# An antibody Fv against an XRE family transcriptional regulator

The surface covered by this antibody consisted of several short stretches of helix and the loops beside them, with small hydrophobic side chains lying among polar and charged ones. It belonged to an XRE family transcriptional regulator from Aurantimonadaceae, and the sequence used may be only one domain of that protein. Nothing was measured in the lab: every structure and every outcome came from a computer prediction.

Target sequence: MTAADVRQILAAACRTAGSAKAWAAANGCSPSYVAEVLAGTRDPGPKILDGLGVEKVVGYRRVTCPE

Starting Fv: VH: EVQLVESGGGLVKPGGSLRLSCAASGFTFSDLWMNWVRQAPGKGLEWVGRIKTKADGAPTDYAAPVKGRFTISRDDSKNTLYLQMNSLKSEDTAVYYCTTGPRLGRDGEYTSYWGQGTLVTVSS VL: QSVLTQPPSVSGAPGQRVTISCTGSSSNIGGGLYVYWYQQLPGTAPKLIIYGNNKRPSGVPDRFSASKSGPSASLAITGLQAEDEADYYCQSYDEDLIWVPVFGTGTKVTVL

A model of the two together, with the target as the first chain:
């Protein structure tokens, strides 16, 4: 799941709530923050992820040099 | 250092076509939505269109005056944004900028990167 | 397409305060969406000077400030200096246009 997928889920959740403002109020976010995520100005942060029931997973991978 | 460099502007007759390029460097181009914004001589800024990322399916949105005539595309392997302009009109005469728009960076700072623009003149 | 309305010009003497209004609608500023401000010096690309209604990027002097109330926003320049002579644009997003950018009509600031 990518940030683009999260934005699609958020857009759908906002439509279900009736507006971005309504969803933001129900989930303890500012309407301005929700709008910036939907507009691509910033990535979804913890309050949006929590409101959507989405968890961000971070991992590490060893980088090797080519032969 | 972040750079956006537009090219491909010039003089063209009404009804003609022109393709603009915007070469990007110094940031991860494939992660960002990109915009074209134009400014007619002595006039204000006018949003032209936007392309989202490949991960979004690369959808495009256009301002009404250019819809159906202009096409935005991107080539992430070349870090390049394109604007194909067809059926050009005199009212399309402007400096064309590519821009990220306002964006929260990884360093927690908001930035908005703009090229220096390329002039398109549509005249008989 | 939606546009944000600004006065065409404002002027002031060095050291004075000038303000620039930016008026939108319920689908943009009036709906609670953020306002951004750009300075465009003659012959250059626009530069972001205000984001998030009233915040300054690093390097922007604190004599630039901004506020928002209802469908309107305002940029203020105090201690006006010759180098502030430029065009200024507000920008927001519009929910009815599926979150696309909308720009203000632009204001020319003249330093007398």
């Amino acid at each position: 799941m990518t940030a683009a997928d999260v934005r699609q889920i958020l857009a759908a959740a906002c439509r279900t709530a009736g507006s971005a403002k309504a969803w933001a109020a129900a989930n303890g976010c500012s309407p301005s923050y929700v709008a910036e995520v939907l507009a691509g100005t910033r990535d979804p942060g913890p309050k949006i992820l929590d409101g959507l029931g989405v968890e961000k997973v971070v991992g590490y991978r060893r980088v090797t040099c080519p032969e | 250092e972040v750079q956006l460099v537009e090219s491909g502007g010039g003089l063209v007759k009404p009804g003609g076509s022109l393709r603009l390029s915007c070469a990007a460097s110094g940031f991860t181009f494939s992660d960002l939505w990109m915009n074209w914004v134009r400014q007619a001589p002595g006039k204000g800024l006018e949003w032209v269109g936007r392309i989202k990322t490949k991960a979004d399916g690369a959808p495009t949105d256009y301002a009404a005056p250019v819809k159906g005539r202009f096409t935005i595309s991107r080539d992430d392997s070349k870090n390049t944004l394109y604007l194909q302009m067809n059926s050009l009109k005199s009212e399309d005469t402007a400096v064309y900028y590519c821009t990220t728009g306002p964006r929260l960076g990884r360093d927690g700072e908001y930035t908005s990167y703009w090229g220096q623009g390329t002039l398109v003149t549509v005249s008989s | 397409q939606s546009v944000l309305t600004q006065p065409p010009s404002v002027s002031g003497a060095p050291g004075q305060r000038v303000t620039i209004s930016c008026t939108g609608s319920s689908s943009n500023i009036g709906g609670g969406l953020y306002v951004y401000w750009y300075q465009q010096l003659p012959g250059t690309a626009p530069k972001l000077i205000i984001y998030g209604n009233n915040k300054r990027p690093s390097g922007v002097p604190d004599r630039f400030s901004a506020s928002k109330s209802g469908p309107s926003a305002s940029l203020a320049i105090t201690g006006l200096q010759a180098e502030d002579e430029a065009d200024y644009y507000c920008q927001s997003y519009d929910e009815d246009l599926i979150w696309v950018p909308v720009f203000g009509t632009g204001t020319k600031v003249t330093v007398l």

Binder residues carry H: for the heavy chain or L: for the light chain, and residues without a prefix belong to the target. Numbering runs sequentially along each chain and follows no antibody scheme. A script chose the replacements, and each variant was built on and compared with the best design so far, called the reference. The first reference was the starting Fv, which could not be placed on the target with confidence.

## The heavy-chain loops and CDR-L1

Think of H:R103F, in CDR-H3, as a predicted downgrade to binding. It exchanged a flexible, positively charged side chain for an aromatic ring. Neither design had a dependable binding mode, so there were no contacts to explain the loss, and the starting Fv remained the reference.

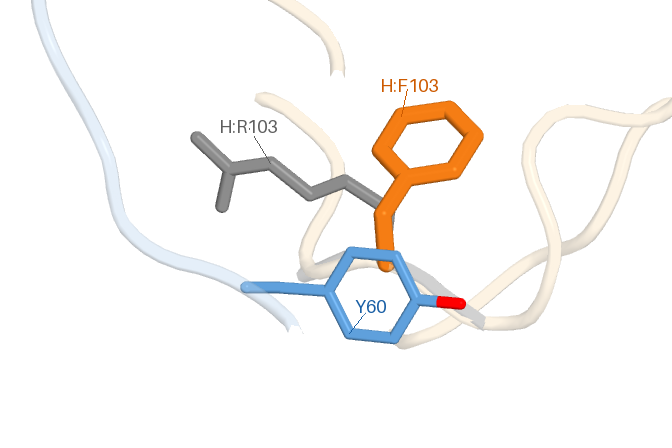
H:R103F is shown near target Tyr60 with the old binder laid onto the new pose, the old side chain in gray, the new one in orange and the target in blue. Each close-up shows one of several predicted models, with close polar atoms joined by dashes; a bond that most other predictions lack is treated as absent in the text.

The pairing of H:A55I in CDR-H2 with L:Y36W in CDR-L1 was predicted to be detrimental to binding, relative to the reference. Both replacements added hydrophobic bulk, but the Fv's position stayed uncertain and no structural cause could be assigned. Neither was kept.

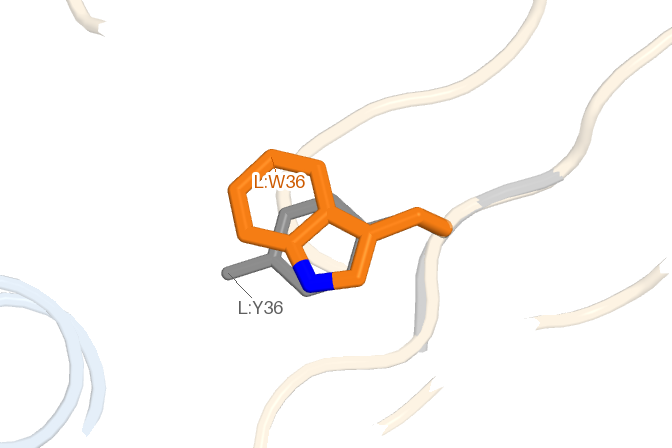
L:Y36W is shown with the old binder laid onto the new pose and no target residue close enough to draw.

In terms of computed binding, H:P102A with H:Y110F was a step backward from the reference. CDR-H3 gave up a proline's backbone restraint and a tyrosine's hydroxyl. With the complex still poorly defined, there was no telling which mattered, and both replacements were dropped.

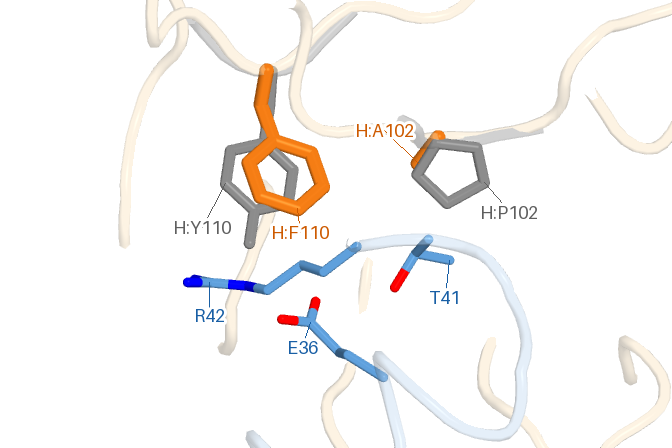
H:Y110F and H:P102A are shown with target Glu36, Thr41 and Arg42.

Relative to the reference, the variant carrying H:L104I and L:Y34S was predicted to bind far better. A well-defined complex now appeared. In CDR-H3, H:Ile104 made a backbone-to-backbone hydrogen bond with Thr41 and rested against Arg42. In CDR-L1, L:Ser34 hydrogen-bonded with Ser32, involving the backbone of each, and both touched and hydrogen-bonded to Glu36.

A small serine may have let CDR-L1 approach the helix where tyrosine could not, while the beta-branched isoleucine may have favored an extended backbone suited to pairing with the target loop. Since they arrived together, neither could take sole credit. This variant became the reference.

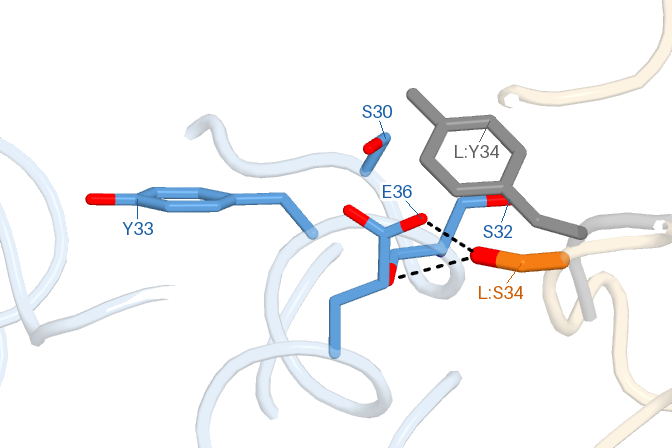
L:Y34S is shown with target Ser30, Ser32, Tyr33 and Glu36.

## Around Glu36 and the Thr41 loop

The combination of H:R103T and L:S34N amounted to a large downgrade in predicted binding. H:Arg103 had lain against Thr41, hydrogen-bonded to the backbone of Gly40 and Thr41, and formed a salt bridge with Asp43, although it also sat near the like charge of Arg7. L:Ser34 had held Ser32 and Glu36. After the replacements, the Fv could no longer be placed reliably. Threonine may have been too short to reach the loop, or asparagine too large to fit against the helix. The reference stood.

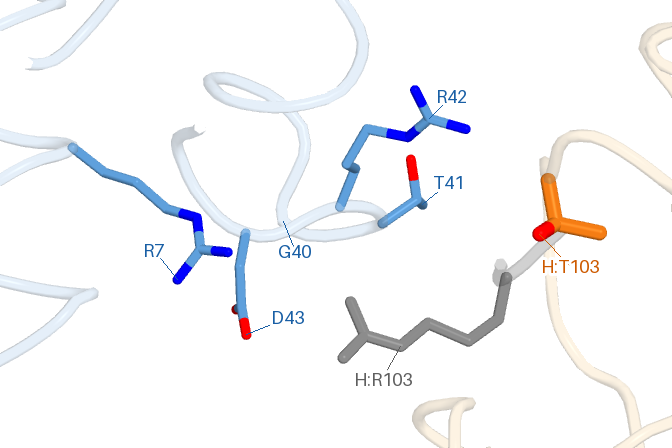
H:R103T is shown with target Arg7, Gly40, Thr41, Arg42 and Asp43.

Together, L:Y36I and L:Y93V were modelled as detrimental to binding the target. L:Tyr36 had hydrogen-bonded to Glu36, whereas isoleucine made no lasting contact. In CDR-L3, L:Val93 kept the tyrosine's contact with Ala39 but lost its hydrogen bond to Thr41. Nearby, H:Tyr110 traded packing against Arg42 for a hydrogen bond to it, and L:Ser34 stopped packing against Glu36. The missing hydroxyls were a plausible cause, though their shares could not be separated here. The pair was set aside.

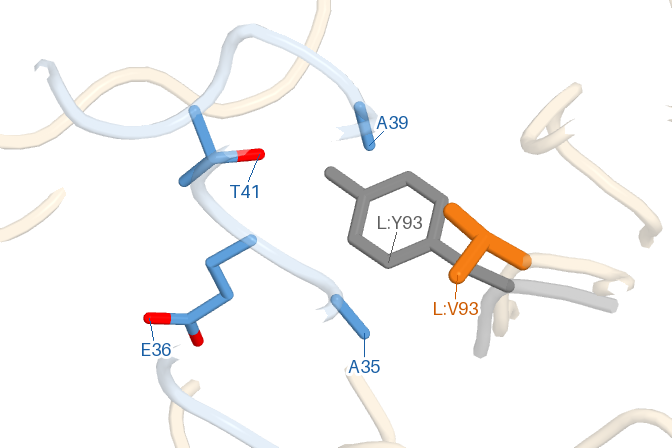
L:Y93V is shown with target Ala35, Glu36, Ala39 and Thr41.

For predicted binding, H:P102L with L:S34G was a long step backward. The backbone of H:Pro102 had hydrogen-bonded to Thr41, and L:Ser34 had engaged Ser32 and Glu36, but the variant had no trustworthy placement. Both replacements would be expected to loosen their loops, and glycine also removed the serine hydroxyl. Either could have been responsible, and neither was carried forward.

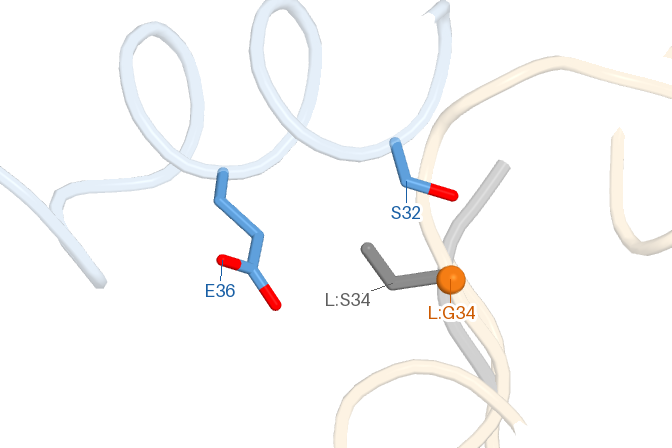
L:S34G is shown with target Ser32 and Glu36, with the variant laid onto the earlier design's pose.

Compared with the reference, L:Y93F alone was predicted to bind worse. Phenylalanine still leaned on Ala39 but could not hydrogen-bond to Thr41, and H:Tyr110 lost its packing against Arg42. Only a hydroxyl had been removed, which suggested that an aromatic ring in this setting benefited from a polar tip. The reference kept its tyrosine.

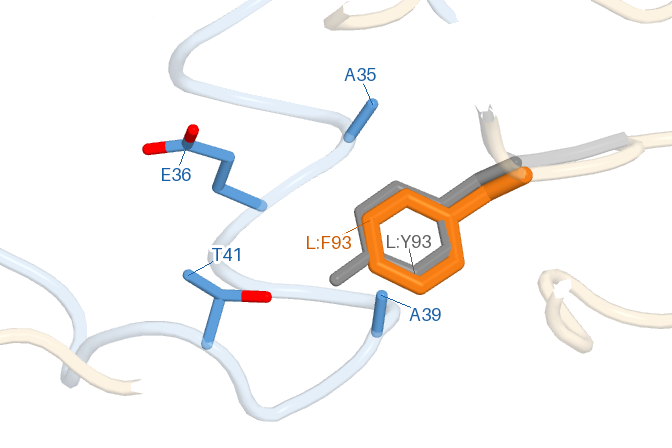
L:Y93F is shown with target Ala35, Glu36, Ala39 and Thr41.

Think of H:R103K with L:Y93V as a predicted upgrade to binding. Lysine retained the contact with Thr41 and the hydrogen bond to the Gly40 backbone. It gave up the bond to the Thr41 backbone and the Asp43 salt bridge, but it no longer sat close to Arg7. Valine again touched Ala39 without bonding to Thr41. Elsewhere, framework residue L:Lys68 gained a hydrogen bond to Ser32, while H:Tyr110 lost its packing against Arg42 and L:Ser34 its bond to Glu36.

Relief of the repulsion from Arg7 may have outweighed those losses, but lysine was never tested alone. Both replacements entered the reference.

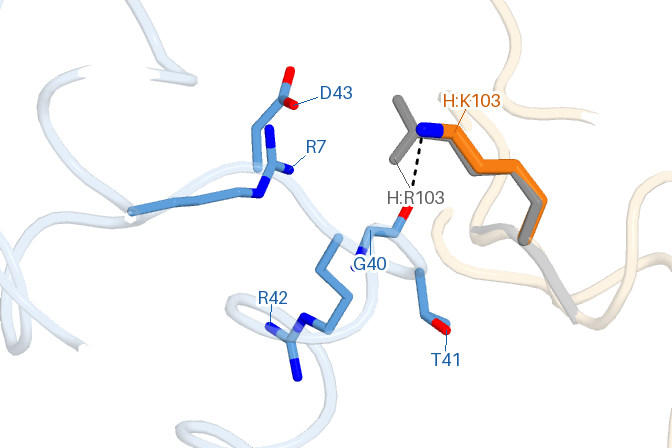
H:R103K is shown with target Arg7, Gly40, Thr41, Arg42 and Asp43.

H:Y110L with L:W99Y was computed to be strongly detrimental, relative to this new reference. H:Tyr110 had hydrogen-bonded to Glu36 and lain against both Glu36 and Thr41, while leucine kept only the Thr41 contact. In CDR-L3, L:Trp99 had covered Ala20, Ala35 and Leu38, while tyrosine reached only Leu38. CDR-L1 also lost contacts, at Pro31 for L:Leu33 and at Ser32 for L:Ser34, and H:Lys103 came near Arg7. Shrinking both aromatics seemed to unsettle much of the interface, and the variant was discarded.

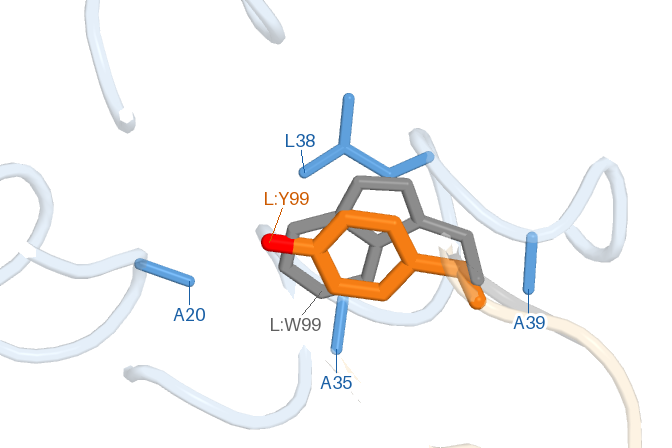
L:W99Y is shown with target Ala20, Ala35, Leu38 and Ala39.

In terms of modelled binding, L:Y36F was a large step backward from the reference. The ring still touched Glu36, but the hydrogen bond to it was gone. L:Ser34 regained its own bond to Glu36, which evidently did not compensate. This single replacement pointed directly at the hydroxyl, probably because covering a carboxylate is costly unless donors replace the water it loses. L:Tyr36 stayed.

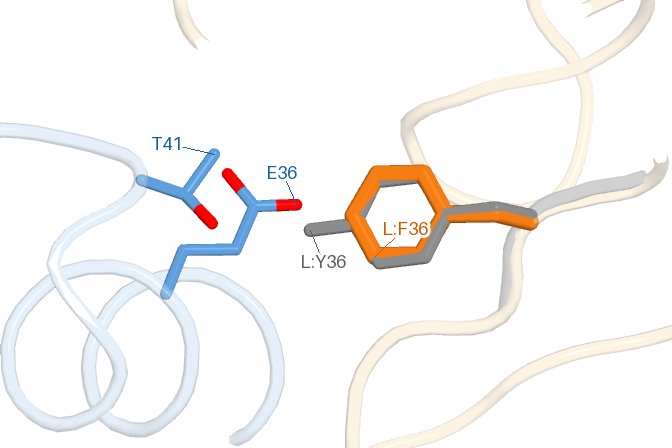
L:Y36F is shown with target Glu36 and Thr41.

## The hydrophobic patch around Ala35 and the heavy-chain flank

Relative to the reference, H:D56N with L:L33M was predicted to bind far worse. H:Asp56 in CDR-H2 had touched Ala4, and L:Leu33 in CDR-L1 had sat against Pro31 and Ala35. With a charge removed from one and a more flexible side chain at the other, the complex was no longer well defined. The old contacts did not explain so large an effect from such mild replacements, and the reference was unchanged.

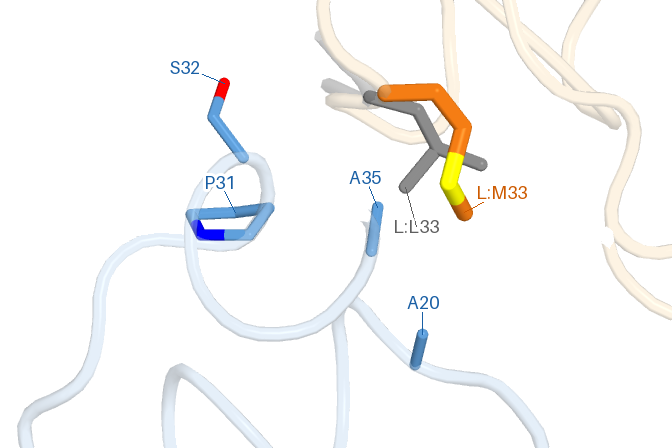
L:L33M is shown with target Ala20, Pro31, Ser32 and Ala35.

H:I104W with L:W99V came out as a severe downgrade to predicted binding. H:Ile104 had paired with the Thr41 backbone and touched Arg42, and L:Trp99 had spanned Ala20, Ala35 and Leu38. The variant found no convincing position on the target. An indole may have crowded the target loop, or valine may have left the hydrophobic patch uncovered. Neither replacement was retained.

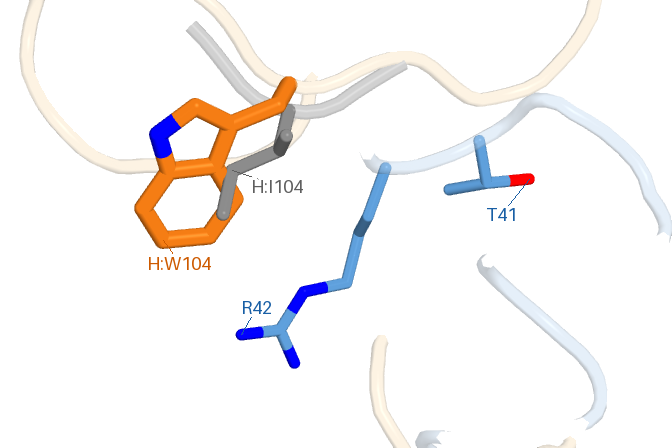
H:I104W is shown with target Thr41 and Arg42, with the variant laid onto the earlier design's pose.

L:L33Y was predicted to be beneficial for binding, relative to the reference. Tyrosine preserved leucine's contacts with Pro31 and Ala35, extended onto Ala20 and Lys21, and hydrogen-bonded to the Lys21 backbone. L:Trp99 also picked up Ala39, and L:Ser34 recovered its hydrogen bond to Glu36 while losing its packing against Ser32. The longer side chain appeared to suit this patch, with a ring to cover nonpolar surface and a hydroxyl to meet exposed backbone. It was carried into the reference.

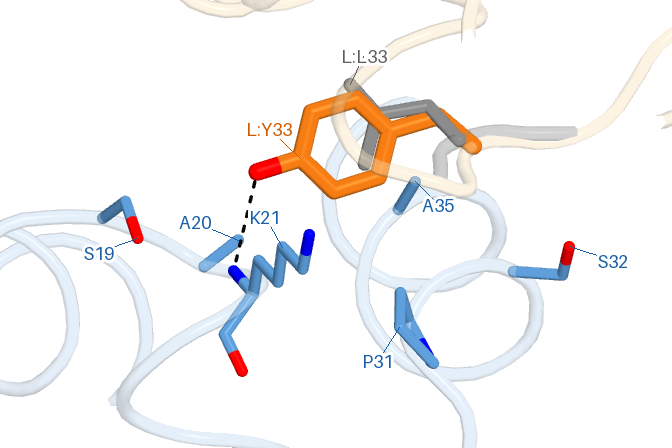
L:L33Y is shown with target Ser19, Ala20, Lys21, Pro31, Ser32 and Ala35.

In terms of predicted binding, L:W99Y on its own was a step backward. Tyrosine held on to Ala20, Ala35 and Leu38 and added a hydrogen bond to the Ala20 backbone, but it lost Ala39. Meanwhile, L:Glu95 lost its own bond to the Ala20 backbone and its contact with Ser19, L:Gly32 lost a backbone hydrogen bond to Ser32, and H:Lys103 moved near Arg7. The broader indole probably seated the neighboring loops better, and the reference kept it.

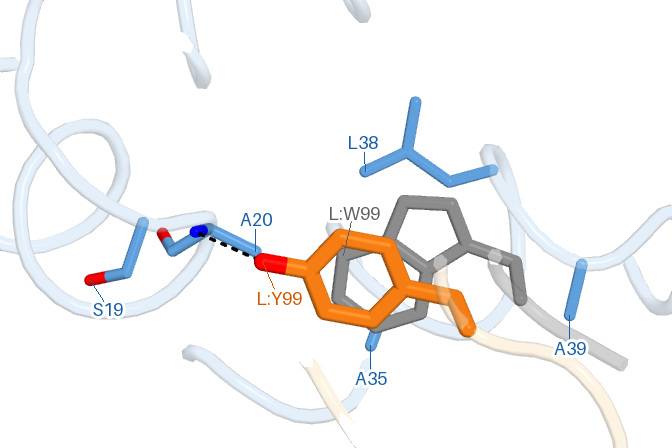
L:W99Y is shown with target Ser19, Ala20, Ala35, Leu38 and Ala39.

Against the reference, H:T111I with L:V93F was expected to bind about the same. Neither threonine nor isoleucine at H:111 made persistent contact with the target, and phenylalanine at L:93 touched Ala39 just as valine had. Unless opposing effects cancelled, the extra bulk offered nothing, and the reference was retained.

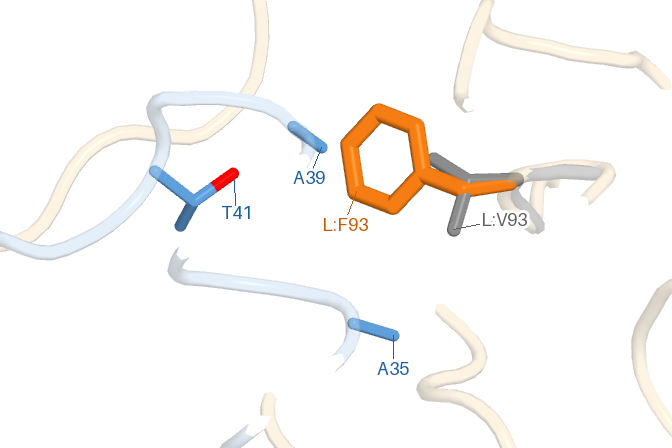
L:V93F is shown with target Ala35, Ala39 and Thr41.

## The whole interface

The best design carried H:R103K, H:L104I, L:L33Y, L:Y34S and L:Y93V. Its interface was modelled with confidence, and it was predicted to bind far better than the starting Fv.

Final Fv: VH: EVQLVESGGGLVKPGGSLRLSCAASGFTFSDLWMNWVRQAPGKGLEWVGRIKTKADGAPTDYAAPVKGRFTISRDDSKNTLYLQMNSLKSEDTAVYYCTTGPKIGRDGEYTSYWGQGTLVTVSS VL: QSVLTQPPSVSGAPGQRVTISCTGSSSNIGGGYSVYWYQQLPGTAPKLIIYGNNKRPSGVPDRFSASKSGPSASLAITGLQAEDEADYYCQSVDEDLIWVPVFGTGTKVTVL

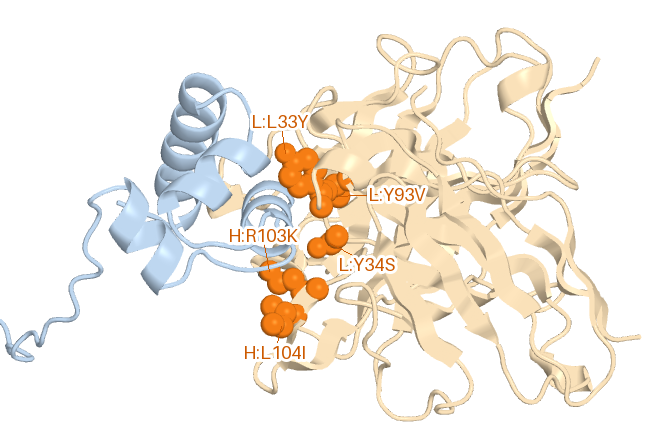
The whole final complex is shown with the target in pale blue, the binder in pale orange and the side chains that differ from the start as orange spheres.

The predictions favored hydroxyl donors around Glu36, supplied by L:Tyr36, L:Ser34 and H:Tyr110, with the clearest evidence for L:Tyr36. Over the patch formed by Ala20, Pro31, Ala35, Leu38 and Ala39, they favored broad aromatics: single replacements supported tyrosine over leucine at L:33 and tryptophan over tyrosine at L:99. Along Gly40 to Arg42, the favored design used backbone hydrogen bonds from H:Pro102 and H:Ile104 and a long donor side chain at H:103, although these positions were judged mostly in paired replacements. A compact valine at L:93 sufficed against Ala39 alongside H:Lys103, and L:Gly32, L:Asn53 and L:Lys68 added hydrogen bonds to Ser32.

The predictions argued against removing the L:Tyr36 hydroxyl or shrinking L:Trp99. More tentatively, they disfavored exchanging L:Ser34, loosening CDR-H3, adding bulk at H:104 and bringing positive charge close to Arg7.